# Mutating a minibinder against adenylate kinase

The target is adenylate kinase from Malpighiales.

Target sequence: MGTTGMNAKVSNEISVEKKPKKVAIILGGPGSGKGTQCARISKEFGYTHLSSGEILRKESRSQSDKAEMIGKMLKEGALVPPDVTVPLVVKAMDESKDTKFVFDGFPRDEETRSLFEEITKIDPELVLYFDCPDEVMEKRSLSRKEDRDDDVLETIRGRIKVFHDSTRPVINYYEQKGKLWKVDARKSKEEVYEAVKVFFILQEYDKANCCHIL

Starting binder sequence: QKIFEEFEEAIKIMKKMAQNFDEEELEELEELFDEAAELLSKMKKIMKEVKKEKDEEDKEELKKKYKKKMKKFVKKAKEVPKKIQKYQSQSQ

Co-folded model of the target and the binder:
């Protein structure tokens, strides 16, 4: 009677707030094509695209008391600390009504990965590594510097160094868990998308799925 | 129907990715492709049987078989990218 009514209300609130979330991660250095491919995956497979770079750039232009620090670190090609980045990514997830997310360039170091997984208890279902030579990354990043104050050569090279020093361990972590797939990012935008599409097609129908297809 | 089209597209793309490998590597991949295609064919057949079956208990048994075949297909299809990545690493 009363207990049933209260449990039903609490269950509805908990159920709505605790819907399972699915995460796919795309990692690669600057200029490797992550954003372009995430946008296409978002459109074709219904994932919400969350770019840590875009989230941090937006915060750097806000009235946040951390905005100036974030902006400076972005210009320097430095990693923003996990205790700043993770809450912003989690907030973006919570503000969305969606349950499927593709993370563009997050996490970028082991501390950030660990903190995110500790707070959210989310284990990503798929991690793609966009394998791209430094020279190609530099050329692509310089070509797109129209709207990014941080696309000067020194900053780009700093980000490539951060990628090799800090993000490579994250890639190794997911490889050891058997969740990592390498994609040759030297190829054309369309060829890269074909490879990315295969992994999302197969993952869409892995483990969880199927009888409703009938 | 969309699921089968997507699975067929995935196989086509993986064959395209493998087209420049040597004869021995292609033979191993072709065996995987043949197995995946056979599983997909069986899934299509089971789906037709599910749509025709009127007994709910028999229908649920067919859906169970469909689910098992789909899991096997996805597992087998994922072996292809693993071999492609292995062969690409060895060529470097």

All structures here are computer models, and every effect on binding is predicted from them rather than measured.

## Step 1: p.Ile13Met + p.Lys63Glu

This pair is predicted to be strongly deleterious. In the starting binder, Ile13 rests against target Glu194 and Val198, and Lys63 against target Leu214. The mutant cannot be placed reliably on the target, so there are no new contacts to explain the loss. The parent sequence is unchanged.

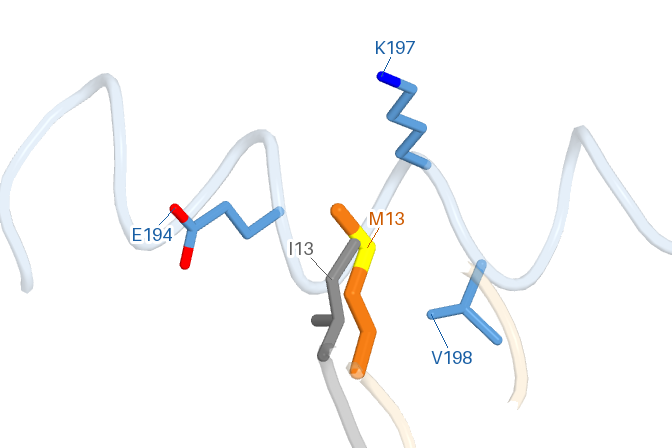
The p.Ile13Met site with target Glu194, Lys197 and Val198; in close-ups the old side chain is gray, the new one orange and the target's residues blue. Throughout, dashed lines are the polar contacts of just the one model drawn; the text goes by what most predictions agree on, which may be fewer bonds.

## Step 2: p.Met14Arg + p.Ala77Gly

The variant ranks far lower and is discarded. Binder Met14 and Ala77 originally touch target Val198 and Leu202, respectively, but the mutant's position is uncertain. Arginine may bring charge into a nonpolar contact, while glycine removes a methyl group and may loosen the helix.

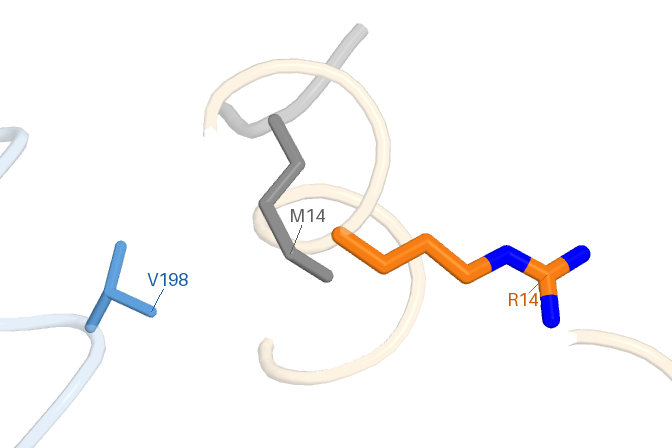
The p.Met14Arg site with target Val198.

## Step 3: p.Glu6Asp + p.Pro81Leu

Together these mutations are predicted to be strongly beneficial, and the variant becomes the parent sequence. In the binder's third helix, Leu81 keeps proline's contacts with target Trp181 and Phe199 and also reaches Val198. Leucine plausibly fills this hydrophobic patch better and suits a helix more than proline does. In the first helix, the shorter Asp6 retains the hydrogen bond to target Tyr205, although packing around target Ile201 shifts. Neither mutation is tested alone.

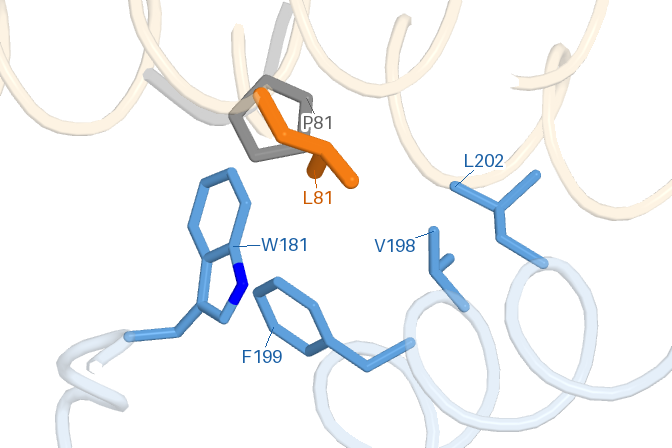
The p.Pro81Leu site with target Trp181, Val198, Phe199 and Leu202.

## Step 4: p.Tyr66Trp + p.Leu81Glu

This combination ranks lower than the parent sequence and is dropped. Binder Trp66 meets target Ile213 just as tyrosine does. Glu81 still touches target Trp181, Val198 and Phe199, but now puts a carboxylate among nonpolar groups. Shedding the water around that charge is a likely cost.

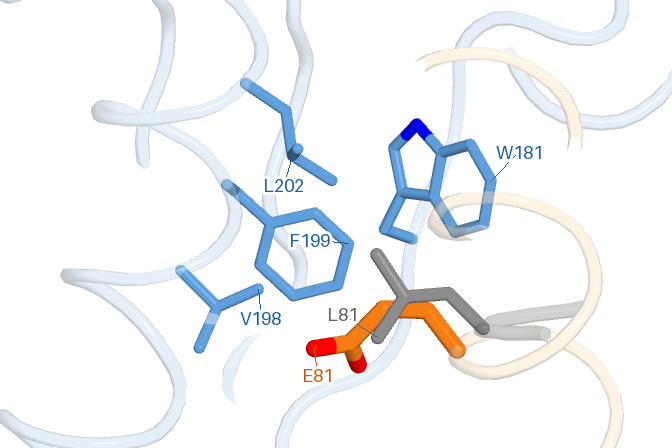
The p.Leu81Glu site with target Trp181, Val198, Phe199 and Leu202.

## Step 5: p.Phe7Met + p.Lys82Arg

The predicted effect is neutral, so the parent sequence stays. Methionine takes over binder Phe7's contact with target Tyr205. Arg82 lies against target Trp181, like lysine, and adds hydrogen bonds to the backbone of target Gly178 and Leu180. These bring no net gain in this pairing.

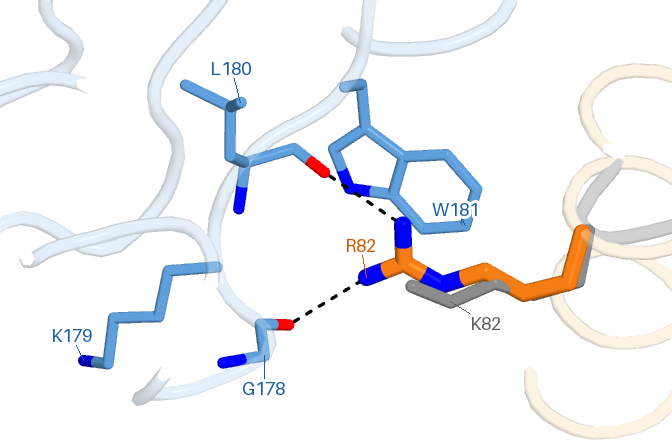
The p.Lys82Arg site with target Gly178, Lys179, Leu180 and Trp181.

## Step 6: p.Glu9Arg + p.Tyr66Phe

The variant ranks about level with the parent sequence and is not kept. Reversing the charge at binder position 9 trades a salt bridge with target Lys197 for one with target Glu44, perhaps offsetting the repulsion now expected from Lys197. Binder Lys16 loses its salt bridge to target Glu194, and Phe66 contacts target Leu214 instead of Ile213.

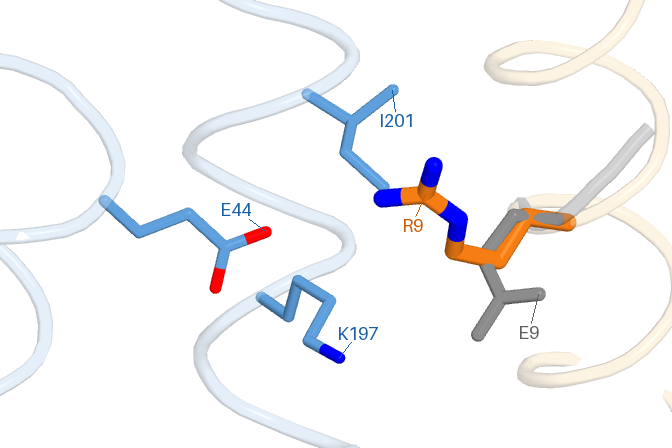
The p.Glu9Arg site with target Glu44, Lys197 and Ile201.

## Step 7: p.Ile3Ala + p.Lys82Arg

These mutations are predicted to be neutral together and are set aside. Even a small alanine at binder position 3 touches target Tyr205, suggesting that isoleucine's bulk is dispensable. Arg82 again bonds to the backbone of target Gly178 and Leu180 without lifting the ranking.

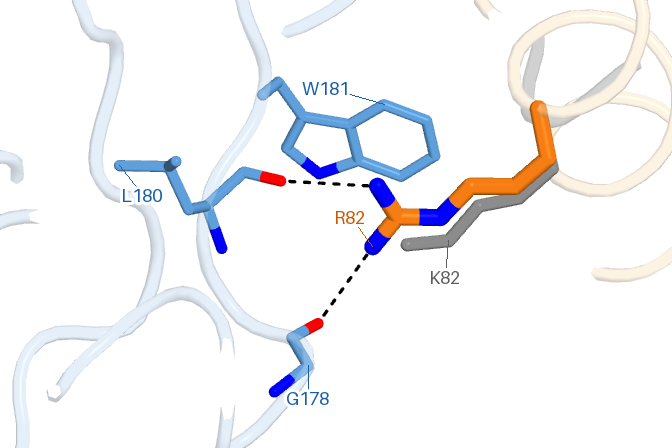
The p.Lys82Arg site with target Gly178, Leu180 and Trp181.

## Step 8: p.Asp6Leu + p.Phe7Trp

A strongly deleterious effect is predicted, leaving the parent sequence in place. Binder Leu6 packs against target Ile201 but cannot supply aspartate's hydrogen bond to target Tyr205. Trp7 keeps phenylalanine's contact with that tyrosine. The missing bond, the bulkier ring or both could be responsible.

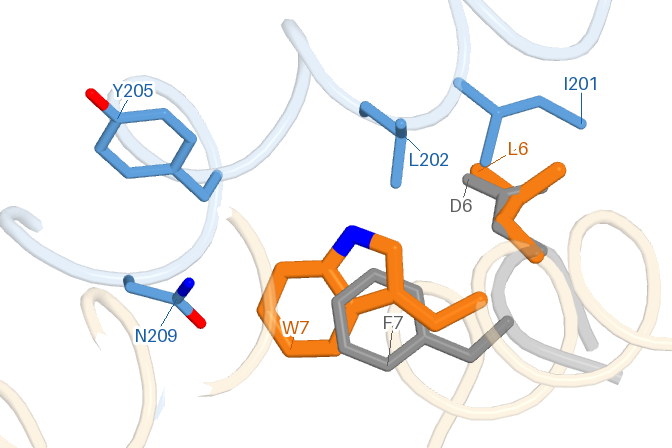
The p.Asp6Leu + p.Phe7Trp sites with target Ile201, Leu202, Tyr205 and Asn209.

## Step 9: p.Tyr66Phe + p.Met70Leu

The ranking is essentially unchanged, and neither mutation is retained. Binder Phe66 adds target Leu214 to its contact with Ile213, while position 70 switches from target Tyr205 to Cys210. The target's C-terminal tail seems to accept several nonpolar arrangements.

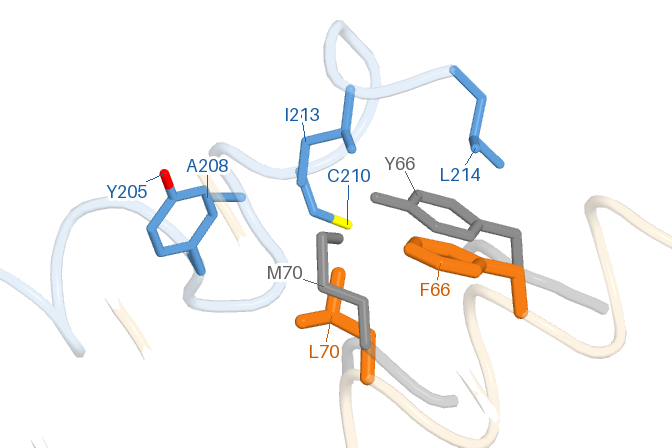
The p.Tyr66Phe + p.Met70Leu sites with target Tyr205, Cys210, Ile213 and Leu214.

## Step 10: p.Met47Ile + p.Leu81Glu

This pair is predicted to be deleterious and is dropped. Ile47, in the binder's second helix, preserves methionine's contact with target Leu214. Glu81 stays beside target Val198 and Phe199 but loses Trp181. A similar decline with a different partner in step 4 points toward the glutamate as the cause.

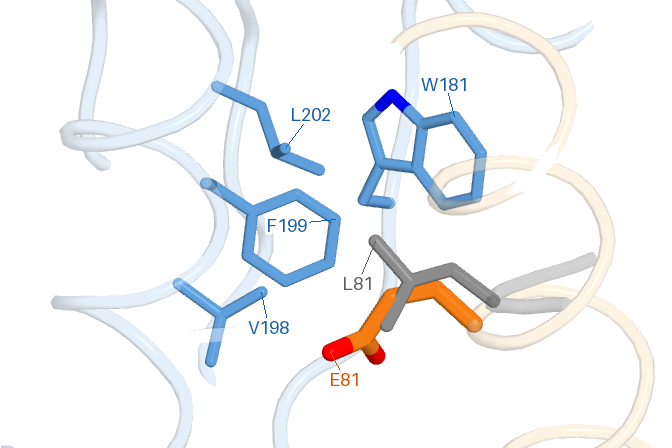
The p.Leu81Glu site with target Trp181, Val198, Phe199 and Leu202.

## Step 11: p.Lys67Val + p.Phe73Tyr

The variant ranks neither higher nor lower, so the parent sequence stands. Binder Val67 touches target Cys210 as lysine does, suggesting that this contact needs no charge. Position 73 only grazes target Leu202 with either ring.

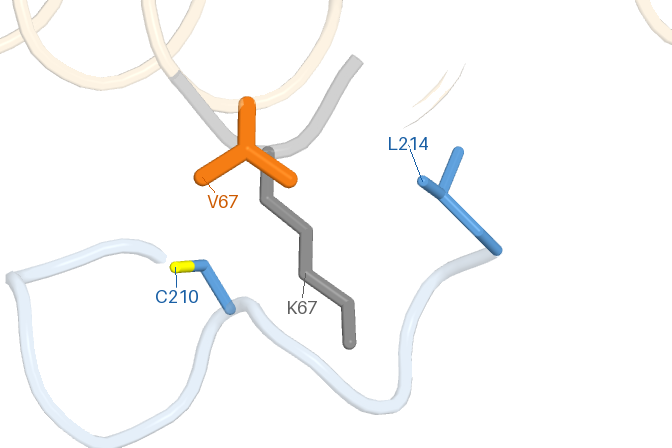
The p.Lys67Val site with target Cys210 and Leu214.

## Step 12: p.Lys2Met + p.Ile3Val

A neutral result is predicted, and the pair is not carried forward. Binder position 2 remains at the fringe of target Tyr205, while Val3 maintains isoleucine's packing against it. As in step 7, a smaller residue at position 3 appears adequate.

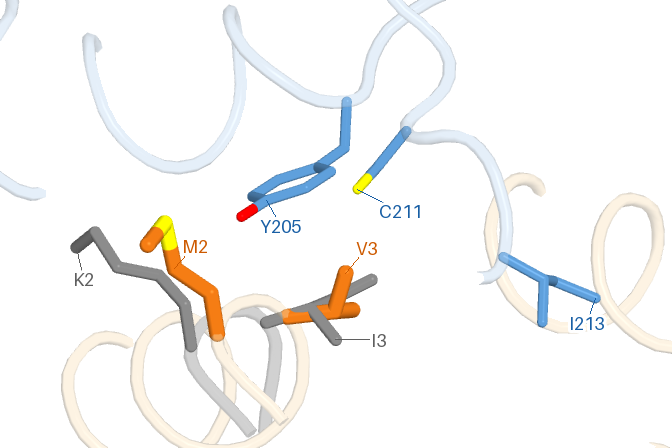
The p.Lys2Met + p.Ile3Val sites with target Tyr205, Cys211 and Ile213.

## Step 13: p.Ala77Glu + p.Lys82Glu

This variant ranks far lower and is discarded. Binder positions 77 and 82 still contact target Leu202 and Trp181, respectively, but both now carry negative charge. Glu77 probably sits poorly against leucine, and Glu82 cannot make the favorable interaction that a cation can with an aromatic ring.

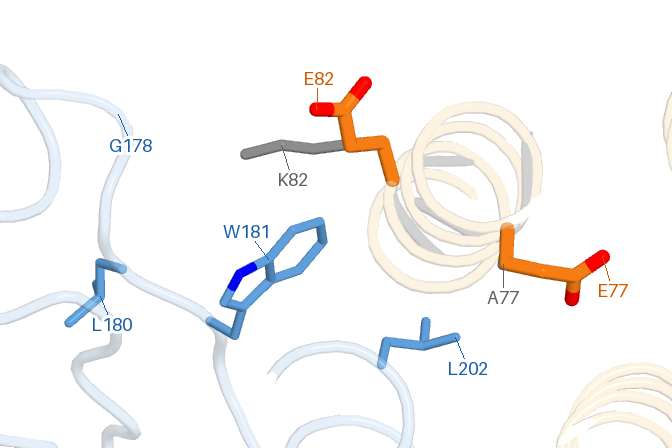
The p.Ala77Glu + p.Lys82Glu sites with target Gly178, Leu180, Trp181 and Leu202.

## Step 14: p.Glu9Asp + p.Tyr66Val

The pair is predicted to be neutral and does not replace the parent sequence. Binder Asp9 keeps the salt bridge to target Lys197 but no longer reaches Ile201. Val66 touches target Leu214 in place of Ile213, so an aromatic ring seems unnecessary here.

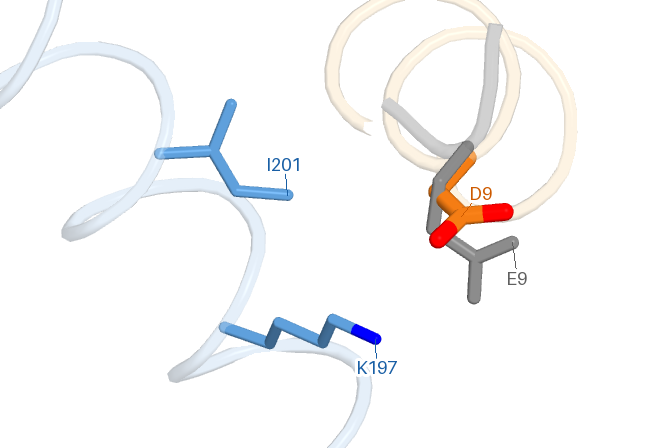
The p.Glu9Asp site with target Lys197 and Ile201.

## Step 15: p.Lys78Tyr + p.Lys82Arg

These mutations are predicted to be beneficial, and the variant becomes the parent sequence. Binder position 78 gives up a salt bridge with target Asp206; the tyrosine instead packs against target Trp181 and Leu202 and hydrogen-bonds to Gln203. Arg82 again engages the backbone of target Gly178 and Leu180. Its neutral pairings in steps 5 and 7 suggest that Tyr78 drives the gain, though the two may cooperate.

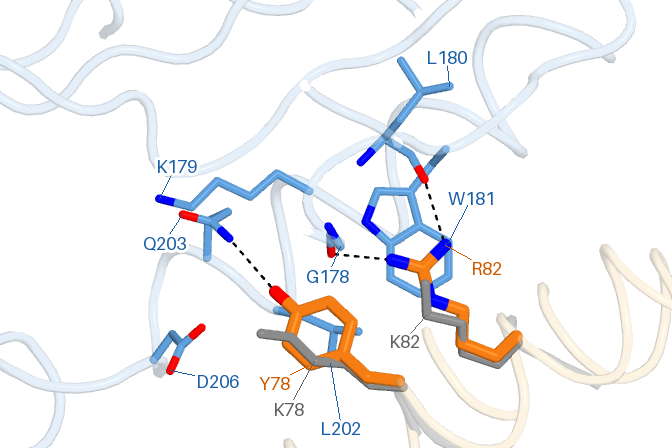
The p.Lys78Tyr + p.Lys82Arg sites with target Gly178, Leu180, Trp181, Leu202, Gln203 and Asp206.

## Step 16: p.Asn20Glu + p.Glu23Lys

The variant ranks about the same as the updated parent sequence and is not adopted. Binder positions 20, in a loop, and 23, in the second helix, make no consistent target contact before or after mutation, which likely explains the indifference.

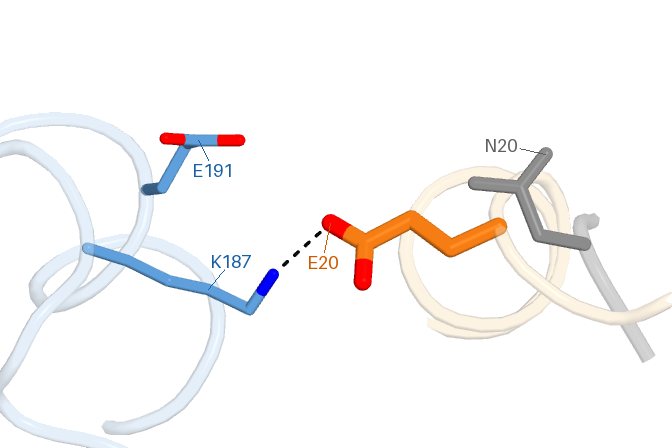
The p.Asn20Glu site with target Lys187 and Glu191.

## The resulting binder

The best design comes from step 15 and carries p.Glu6Asp + p.Lys78Tyr + p.Pro81Leu + p.Lys82Arg. It ranks far higher than the starting binder, and its interface is modelled with confidence.

Final binder sequence: QKIFEDFEEAIKIMKKMAQNFDEEELEELEELFDEAAELLSKMKKIMKEVKKEKDEEDKEELKKKYKKKMKKFVKKAYEVLRKIQKYQSQSQ

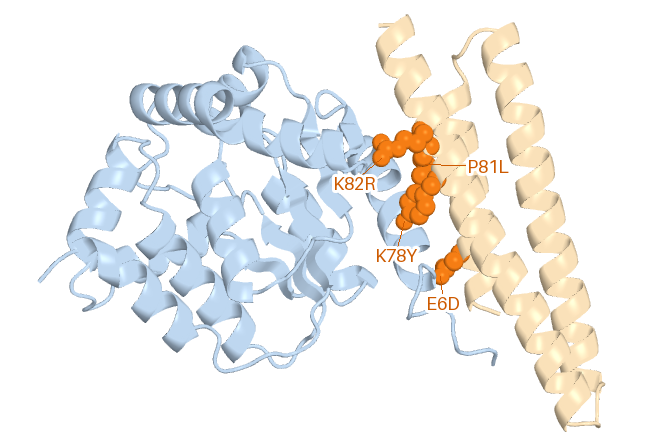
The final complex, with the target pale blue, the binder pale orange and side chains that differ from the start shown as orange spheres.

## What the predictions favor for this target

The predictions favor covering the hydrophobic patch formed by target Trp181, Val198, Phe199 and Leu202. On the binder, this means an aliphatic leucine at 81, a small nonpolar alanine at 77, and a tyrosine at 78 that combines ring packing with a hydrogen bond to target Gln203. Position 82 suits a positive residue against target Trp181, with arginine also reaching the neighboring backbone.

In the binder's first helix, the favored arrangement has Asp6 hydrogen-bonded to target Tyr205, phenylalanine or methionine at 7 against that ring, and Ile13 on target Val198. Binder positions 3, 9, 66, 67 and 70 appear more permissive.

Because all mutations come in pairs, the warnings apply to combinations. The predictions disfavor glutamate at binder position 81 with either partner tried, and glutamates at 77 and 82 together. They also argue against p.Asp6Leu + p.Phe7Trp, p.Ile13Met + p.Lys63Glu and p.Met14Arg + p.Ala77Gly. The most consistent lesson is to keep negative charge off the target's hydrophobic patch.